Design review: a three-helix minibinder against a bacterial hydrogenase maturation protease

The site on this target poses a mixed chemical problem. Its middle is greasy, with Leu79, Leu91, Pro92, Ala95, Met98 and Phe99 close together, while its edges are polar or charged: Glu42, Asn43, Asn46 and Asp50 on one side, Glu76 and Asn80 on another, and Thr102 and His103 at the end of a helix. A binder has to cover the greasy part without leaving the polar rim unsatisfied. The target is a hydrogenase maturation protease from Bacteria candidate phyla, possibly one domain of it; enzymes of this family trim a hydrogenase subunit as it matures.

Target sequence: MKIILCGIGDKEAGDDFFGPYIISQIKETSNLKKINCGNIPENYLNKIIDQEPDLVVFFDTLRIDNDNAVTIIVDEELLNLNPGSTSTHNLPFSAVYMFIKTHCRANVWLVGIKALSYTELTDRTKQAAARIAGYLNALDGKGEIDIMKIYENLSHILR

The starting binder was a 77-residue minibinder whose first two helices faced the target. In its modelled complex, helix 1 lay along the target's Glu76, Leu79, Asn80, Met98 and Thr102, and helix 2 crossed Met98, Phe99, Pro92 and His103. Helix 3 stood behind them.

Starting design: NDFEEDLEKYAPEIERLLKVARRNGRKMLKNGIPIEEVLEILEIFVEFFAKYYGLSDEIVEYLFNKVEEIAEEIEAQ

This is the structural model for those sequences.
Amino acid sequence: MKIILCGIGDKEAGDDFFGPYIISQIKETSNLKKINCGNIPENYLNKIIDQEPDLVVFFDTLRIDNDNAVTIIVDEELLNLNPGSTSTHNLPFSAVYMFIKTHCRANVWLVGIKALSYTELTDRTKQAAARIAGYLNALDGKGEIDIMKIYENLSHILR
Amino acid sequence: NDFEEDLEKYAPEIERLLKVARRNGRKMLKNGIPIEEVLEILEIFVEFFAKYYGLSDEIVEYLFNKVEEIAEEIEAQ
């Protein structure tokens, strides 16, 4: 299974750094690649599509009511995100999703957390990021990996 | 002409784009997203597609007309 991990966020905006902070801790393998998208994931769509991944996971902050849980939004559920729910400023994530689906068969996930501060990277957010990165770094790129197992483990990490 | 040649050159990609737009536009509408907002999202999607392939303004206008037709079609269903 080839997986691409994409961090979306701004290093100058506190918890909005969640995605890139995760990406900074990832150790790439032949089957696990990473991209720091900053605030402009659309600039990296060529890099994503050309690798023909099985799974693309975006990490971002979300404007959601759940303060402490990691939220995972998968595939067609991404069509329901309101414009402005993610840290991308000019682009509904549904358009990013549709563009990827036009060019490859990858599953597309968005893993999100509510920002507690836009001025500081909070301890809650650092701990969440470290747990996610620790799990992803432990993945064996040589074995068959069940996509549902990844979903369950990521969902469990931040209960 | 150049428009018809370019349209034929990207015909498989355009066909796939329109299939994706119709399927996901219908899903968005079924999920309660207003048709005007669905159309706006589909037009942004077309703009990305056009930028990715370097498509002419003529083809972009053609694709905008196509997603407007899609929006009318799915709203009528």

Everything below, structures and outcomes alike, was computed; no effect has been checked in the laboratory. Each candidate carried one substitution and was compared with the parent, meaning the best design up to that point.

The first candidate carried p.Ile59Ala, on helix 3. In the parent, Ile59 had no steady contact with the target. According to the prediction, the substitution made the binder worse at holding the target, so the parent stayed. Ala59 also made no steady contact, although the binder's Ile41 now met the target's Ala95 and its Lys51 hydrogen-bonded to Asn43. The loss probably arose inside the binder, where a smaller side chain may support the helices less well.

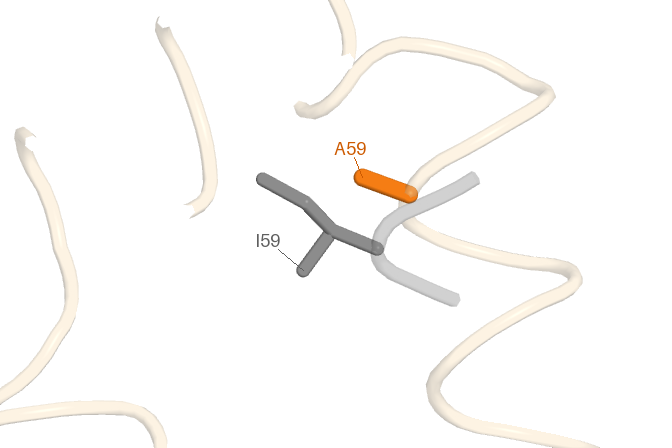
Close-up of p.Ile59Ala, with the old side chain in gray and the new one in orange; the target's residues are blue in these views, but none lies close enough to be drawn here. Here and below, any dashes link polar atoms that lie close in one sampled model; only those that persist from model to model count as bonds in the text.

Next came p.Phe48Asn, in the middle of helix 2. Phe48 lay against the target's Glu42, Leu91, Ala95 and Phe99. The substitution was evaluated for its effect on binding to the target, and the predicted call was strongly unfavorable; the parent was kept. The model could not settle on a reliable placement for this candidate, so there are no new contacts to describe. A small polar side chain probably could not replace the greasy surface of Phe48.

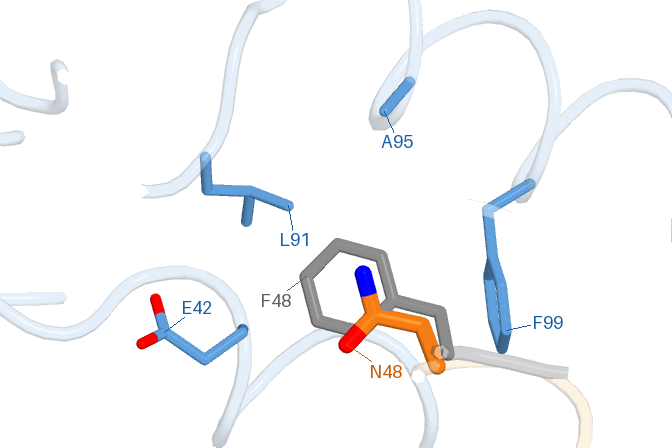
Close-up of p.Phe48Asn with the target's Glu42, Leu91, Ala95 and Phe99.

The third candidate had p.Leu17Asn, on helix 1, where Leu17 only grazed the target's Thr102. Predicted consequence of the substitution: severely weakened binding, and no change of parent. Asn17 grazed Thr102 and His103. Elsewhere the binder's Ile41 and Ile44 gained contact with Ala95 and its Tyr52 with His103, but its Val20 lost Met98. Since Leu17 did so little at the target, the likelier cause is that a polar group suited its surroundings within the binder poorly.

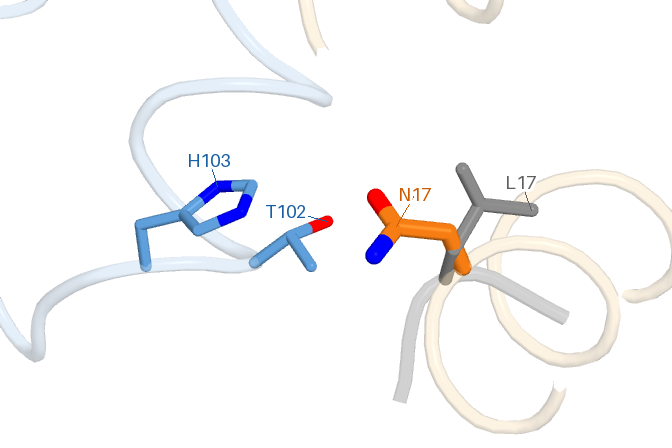
Close-up of p.Leu17Asn with the target's Thr102 and His103.

p.Met28Trp followed, also on helix 1. Met28 packed against the target's Leu79 and Met98. Seemingly, the variant's predicted affinity for the target was far lower than the parent's, and the parent remained. No dependable pose emerged, so the fate of those two contacts is unknown. The much larger, rigid ring system of tryptophan may simply have been too bulky for the space that methionine filled.

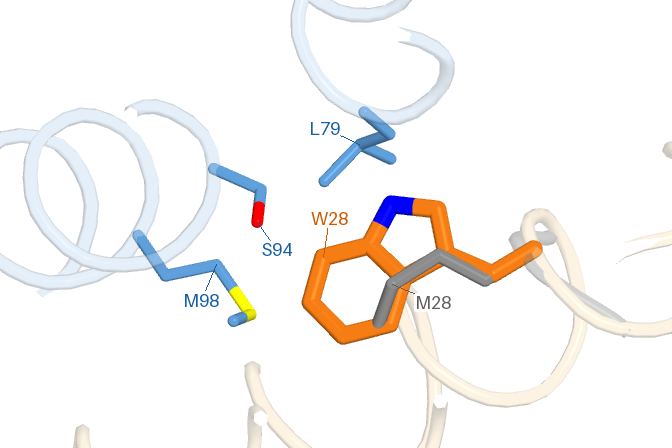
Close-up of p.Met28Trp, laid onto the earlier design's pose, with the target's Leu79, Ser94 and Met98.

p.Asn31Asp changed a residue near the end of helix 1 that both packed against the target's Asn80 and hydrogen-bonded to it. Following the substitution, the target was predicted to be bound about as well as by the parent, which was retained. Asp31 kept both interactions, as might be expected from its similar size and polarity. Around it, contacts shifted: the binder's Ile44 reached Ala95 and its Lys51 hydrogen-bonded to Asn43, while Arg16 lost its packing on Thr102 and Lys27 its salt bridge with Glu76.

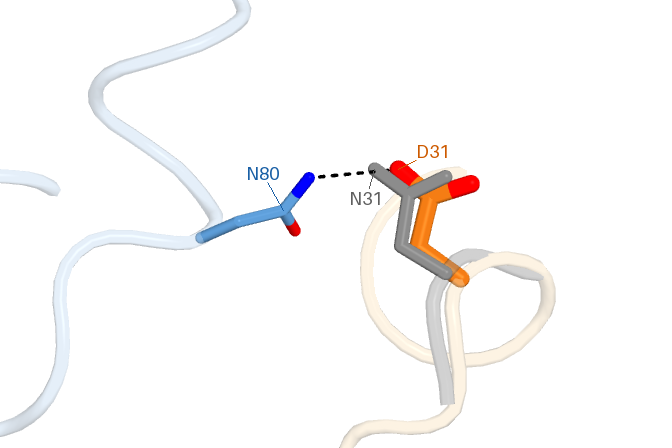
Close-up of p.Asn31Asp with the target's Asn80.

The next substitution was p.Phe49Arg, on helix 2, where Phe49 packed against the target's His103. With it introduced, the predicted affinity of the binder for the target fell sharply, and the parent stood. The model gave no trustworthy placement of the new side chain. A plausible reason is that a charged arginine could not stand in for an aromatic face at this spot.

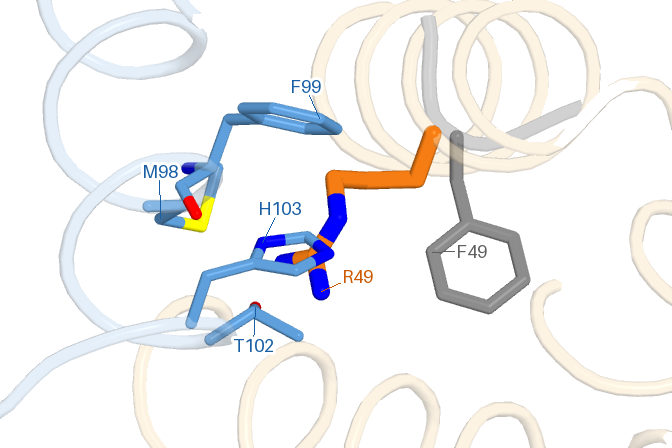
Close-up of p.Phe49Arg, laid onto the earlier design's pose, with the target's Met98, Phe99, Thr102 and His103.

Position 17 came up again with p.Leu17Asp, starting from the same leucine that just touched the target's Thr102. According to the prediction, this substitution made the binder far worse at holding the target, and it was not carried forward. Asp17 lightly touched Thr102 and His103. The binder's Arg16 gained a hydrogen bond to His103, and Ile41 and Ile44 reached Ala95, while Val20 again lost Met98. As with asparagine, polarity in a place that may belong partly to the binder's own core is the likeliest problem.

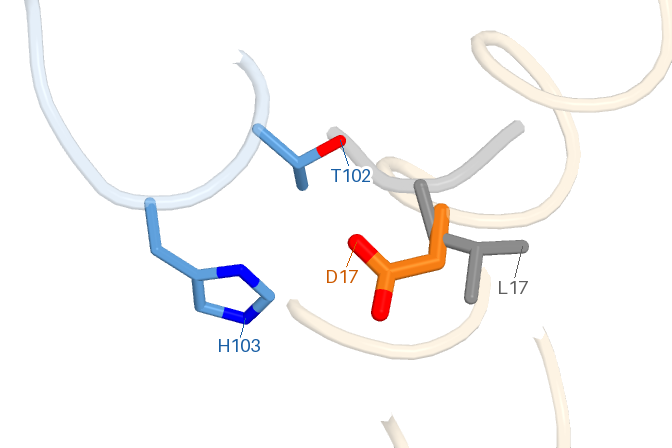
Close-up of p.Leu17Asp with the target's Thr102 and His103.

p.Lys19Glu reversed a charge on helix 1, at a residue with no steady contact with the target. It was evaluated for its effect on binding, and the predicted call was favorable; this candidate became the new parent. Glu19 made no steady contact either, and no other contact changed. The interface therefore does not explain the gain. The change of charge may act at a distance or within the binder, but that is unresolved.

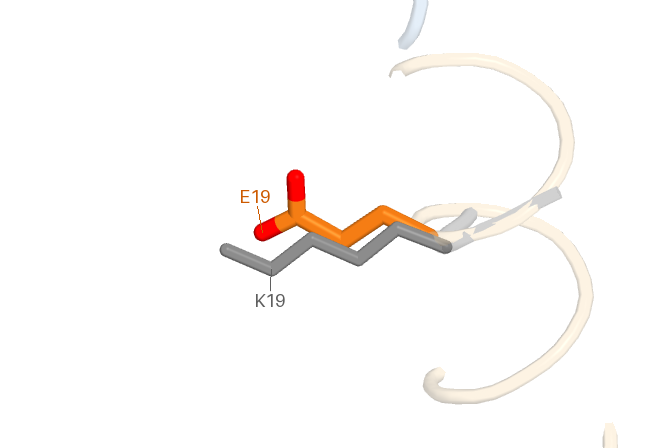
Close-up of p.Lys19Glu; no target residue lies close enough to be drawn.

With Glu19 in place, p.Asn24Lys was tried on helix 1. Asn24 packed against the target's Leu79 and Met98. Predicted consequence: greatly weakened binding, so the parent was unchanged. Lys24 nevertheless formed a salt bridge with Glu76 and packed on Leu79, Tyr97 and Met98. More contacts did not mean a better design here; placing a long charged chain among largely greasy neighbors probably cost more than the salt bridge returned.

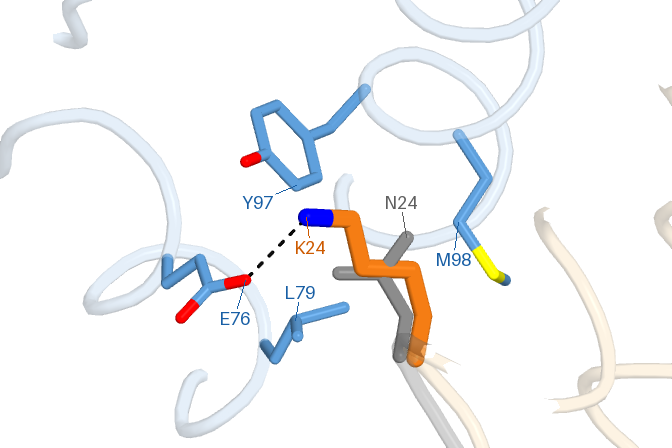
Close-up of p.Asn24Lys with the target's Glu76, Leu79, Tyr97 and Met98.

p.Phe45Leu shortened a side chain on helix 2 that packed against the target's Met98 and Phe99. Seemingly, the variant's predicted affinity for the target was higher than the parent's, and it took over as parent. Leu45 kept both contacts. The binder's Leu17 now packed on Thr102, and its Ile41 on Pro92 and Ala95. The smaller side chain may have let its neighbors settle closer to the target.

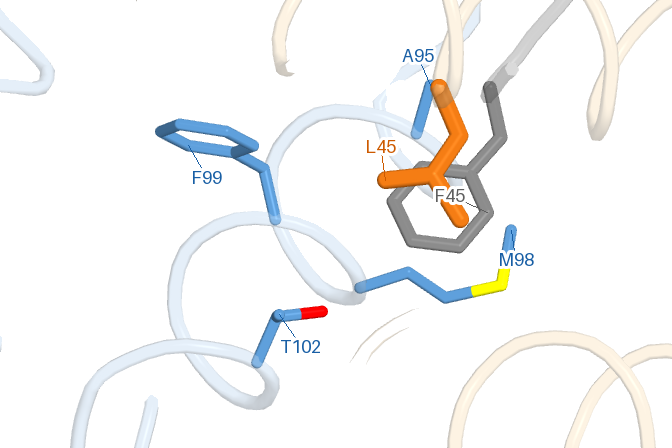
Close-up of p.Phe45Leu with the target's Ala95, Met98, Phe99 and Thr102.

p.Tyr53Phe removed a hydroxyl group from helix 2. Tyr53 had packed against the target's His103 and hydrogen-bonded to it. Following the substitution, the target was predicted to be bound about as well as by the parent, which kept its place. Phe53 still packed on His103, without the hydrogen bond. The aromatic ring probably supplied most of what this residue offered.

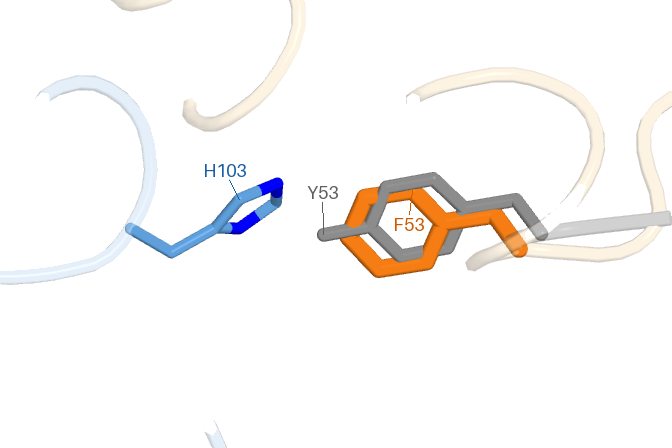
Close-up of p.Tyr53Phe with the target's His103.

p.Leu42Asp placed a negative charge on helix 2 where Leu42 had packed against the target's Met98. With it introduced, the predicted affinity of the binder for the target dropped heavily, and the parent was left as it was. Asp42 came only marginally near Met98. A short charged group is a poor partner for a greasy methionine, which is the likely reason.

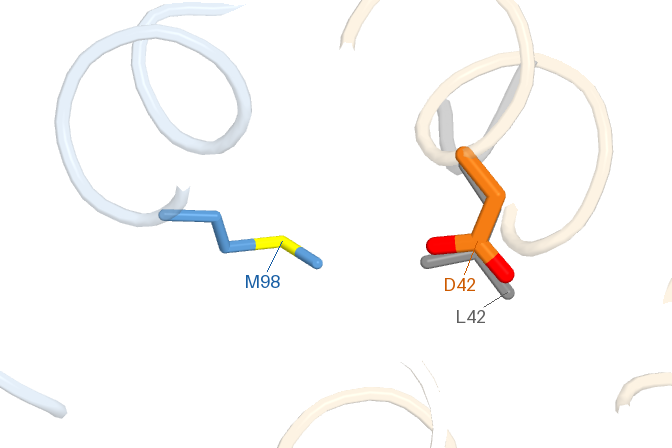
Close-up of p.Leu42Asp with the target's Met98.

p.Glu37Gln neutralized a residue at the start of helix 2 that was only just within reach of the target's Pro83. According to the prediction, the substitution made the binder worse at holding the target; the parent was kept. Gln37 sat at the same marginal distance from Pro83. The contacts do not account for the loss, though the missing negative charge may matter in some way they do not show.

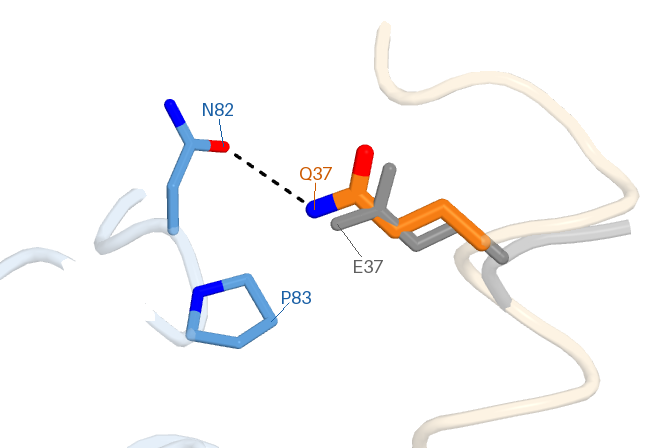
Close-up of p.Glu37Gln with the target's Asn82 and Pro83.

p.Ile44Tyr enlarged a helix 2 side chain that packed against the target's Pro92 and Ala95. It was evaluated for its effect on binding to the target, and the predicted call was unfavorable, leaving the parent in place. Tyr44 hydrogen-bonded to the backbone of Asn90 and packed on Leu91 and Pro92, but lost Ala95. The extra bulk probably suited the small alanine poorly, and the new hydrogen bond did not make up for it.

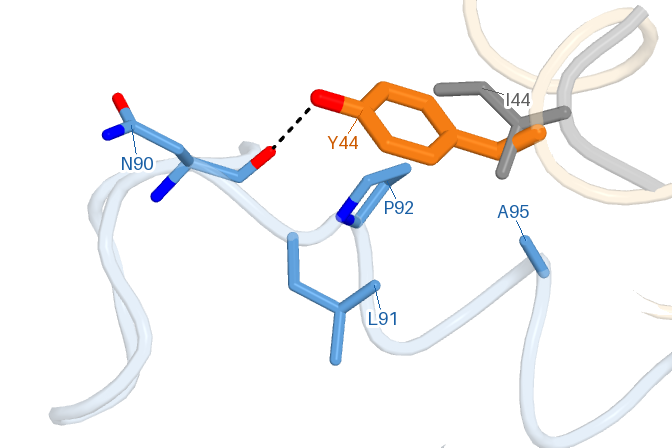
Close-up of p.Ile44Tyr with the target's Asn90, Leu91, Pro92 and Ala95.

Position 28 returned with p.Met28Leu, again beginning from a methionine set against the target's Leu79 and Met98. Predicted consequence: weakened binding, with no new parent. Leu28 held on to Leu79 but lost Met98, and the binder's Asn31 no longer packed on Asn80. Leucine is shorter than methionine, so it may not have reached far enough to serve both target residues.

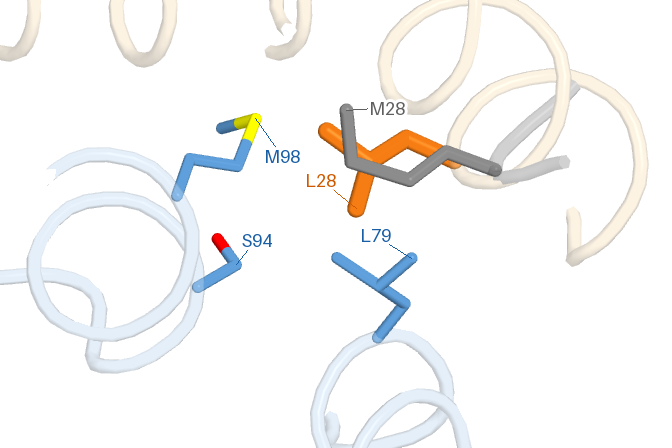
Close-up of p.Met28Leu with the target's Leu79, Ser94 and Met98.

p.Leu17Ile was a much milder change at position 17, where the leucine now packed against the target's Thr102. Seemingly, the variant's predicted affinity for the target was lower than the parent's, and the parent stayed. Ile17 still packed on Thr102, so the contacts do not explain the loss. Isoleucine is equally greasy but differently branched, and the shape may have fitted less well.

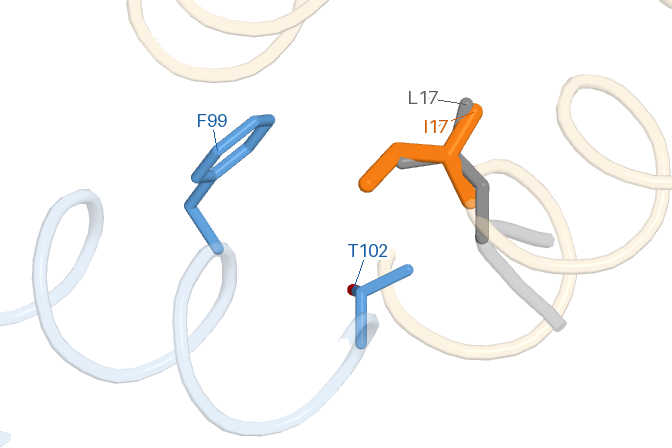
Close-up of p.Leu17Ile with the target's Phe99 and Thr102.

p.Arg16Met took a charge away from helix 1. Arg16 had hydrogen-bonded to the backbone of the target's Lys101 and packed on Thr102. Following the substitution, the target was predicted to be bound far worse than by the parent, which was retained. Met16 still packed on Thr102 but could not make the hydrogen bond, whose loss is the likely reason.

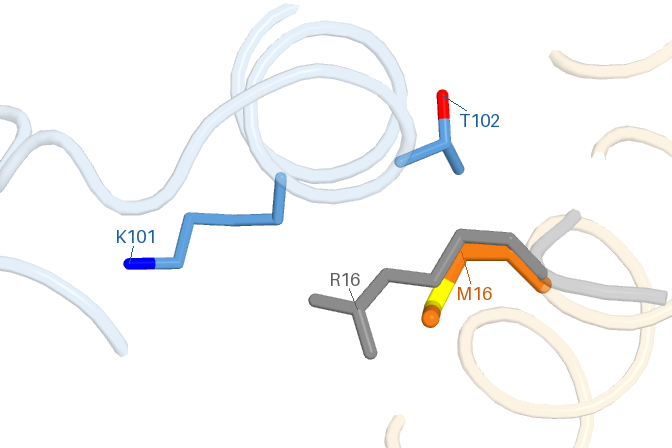
Close-up of p.Arg16Met with the target's Lys101 and Thr102.

p.Phe48Arg revisited the center of helix 2. In this parent Phe48 packed against the target's Glu42, Leu45, Leu91, Ala95, Val96 and Phe99. With the substitution introduced, the predicted affinity of the binder for the target fell, and the parent was not replaced. Arg48 kept only Glu42 and Phe99, and the binder's Ile44 lost Ala95. As with asparagine here, a polar side chain probably gave up too much greasy contact, even with an acid nearby.

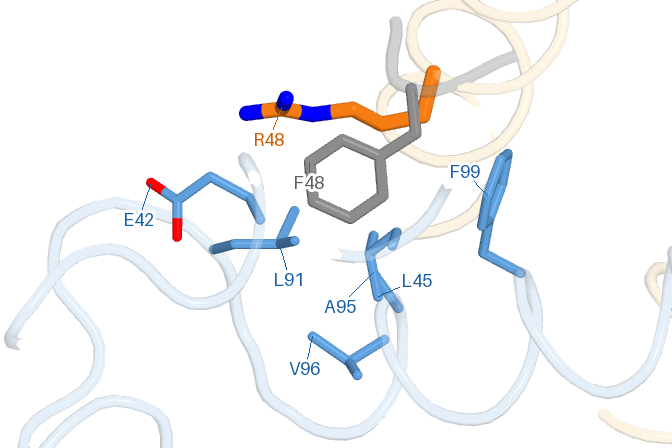
Close-up of p.Phe48Arg with the target's Glu42, Leu45, Leu91, Ala95, Val96 and Phe99.

p.Tyr52Arg changed a helix 2 residue that packed against the target's Asn46 and Phe99. According to the prediction, it made the binder better at holding the target, and this candidate became the parent. Arg52 kept both contacts, added packing on His103 and a hydrogen bond to Asn46, and formed a salt bridge with Asp50. The binder's Ile41 also gained Ser94. Pairing a positive charge with the acidic Asp50 is the likely source of the gain.

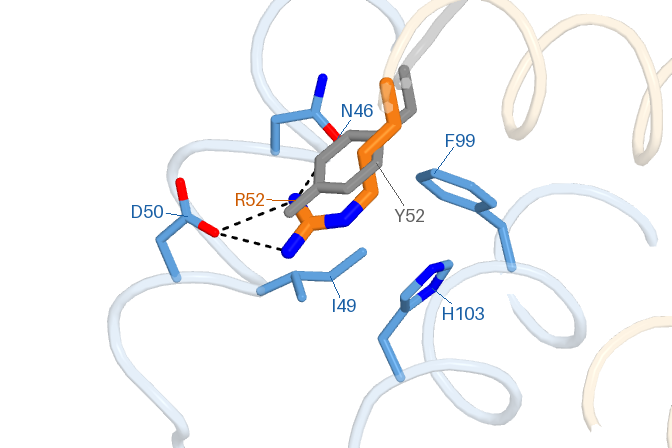
Close-up of p.Tyr52Arg with the target's Asn46, Ile49, Asp50, Phe99 and His103.

That candidate was the best overall. It combined p.Lys19Glu, p.Phe45Leu and p.Tyr52Arg, and was predicted to bind far better than the starting design, with a clearly defined modelled interface.

Final design: NDFEEDLEKYAPEIERLLEVARRNGRKMLKNGIPIEEVLEILEILVEFFAKRYGLSDEIVEYLFNKVEEIAEEIEAQ

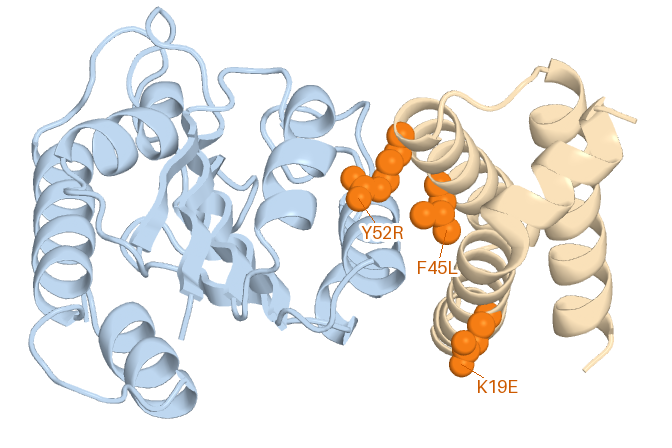
The whole final complex, with the target in pale blue, the binder in pale orange, and the side chains that differ from the start shown as orange spheres.

For this target, the predictions favor a binder with a greasy center and well-placed polar groups at the edge. On helix 2, position 48 wants a large greasy side chain such as phenylalanine over Leu91, Ala95 and Phe99; asparagine and arginine both lost out there. Position 42 wants leucine against Met98, not an acid. Position 44 favored isoleucine over the bulkier tyrosine, and position 45 favored leucine over phenylalanine, so filling more space is not always better. Facing His103, position 49 favored phenylalanine over arginine, while position 53 accepted either tyrosine or phenylalanine.

On helix 1, methionine at position 28 was preferred to both the larger tryptophan and the shorter leucine. Position 17 wants leucine specifically, for reasons that may lie partly inside the binder: polar replacements were heavily penalized, and isoleucine was also worse.

Charge pays where it has a partner and the surroundings allow it. Arginine at position 52 suits Asp50 and Asn46, and arginine at position 16 suits the backbone of Lys101. Lysine at position 24, by contrast, was strongly disfavored despite its salt bridge with Glu76. At position 31, asparagine and aspartate served Asn80 about equally well.

Finally, residues that hardly touch the target still deserve care. The predictions favored glutamate at positions 19 and 37 and isoleucine at position 59, yet the contacts explain none of these preferences, so they are better treated as observations to test than as rules.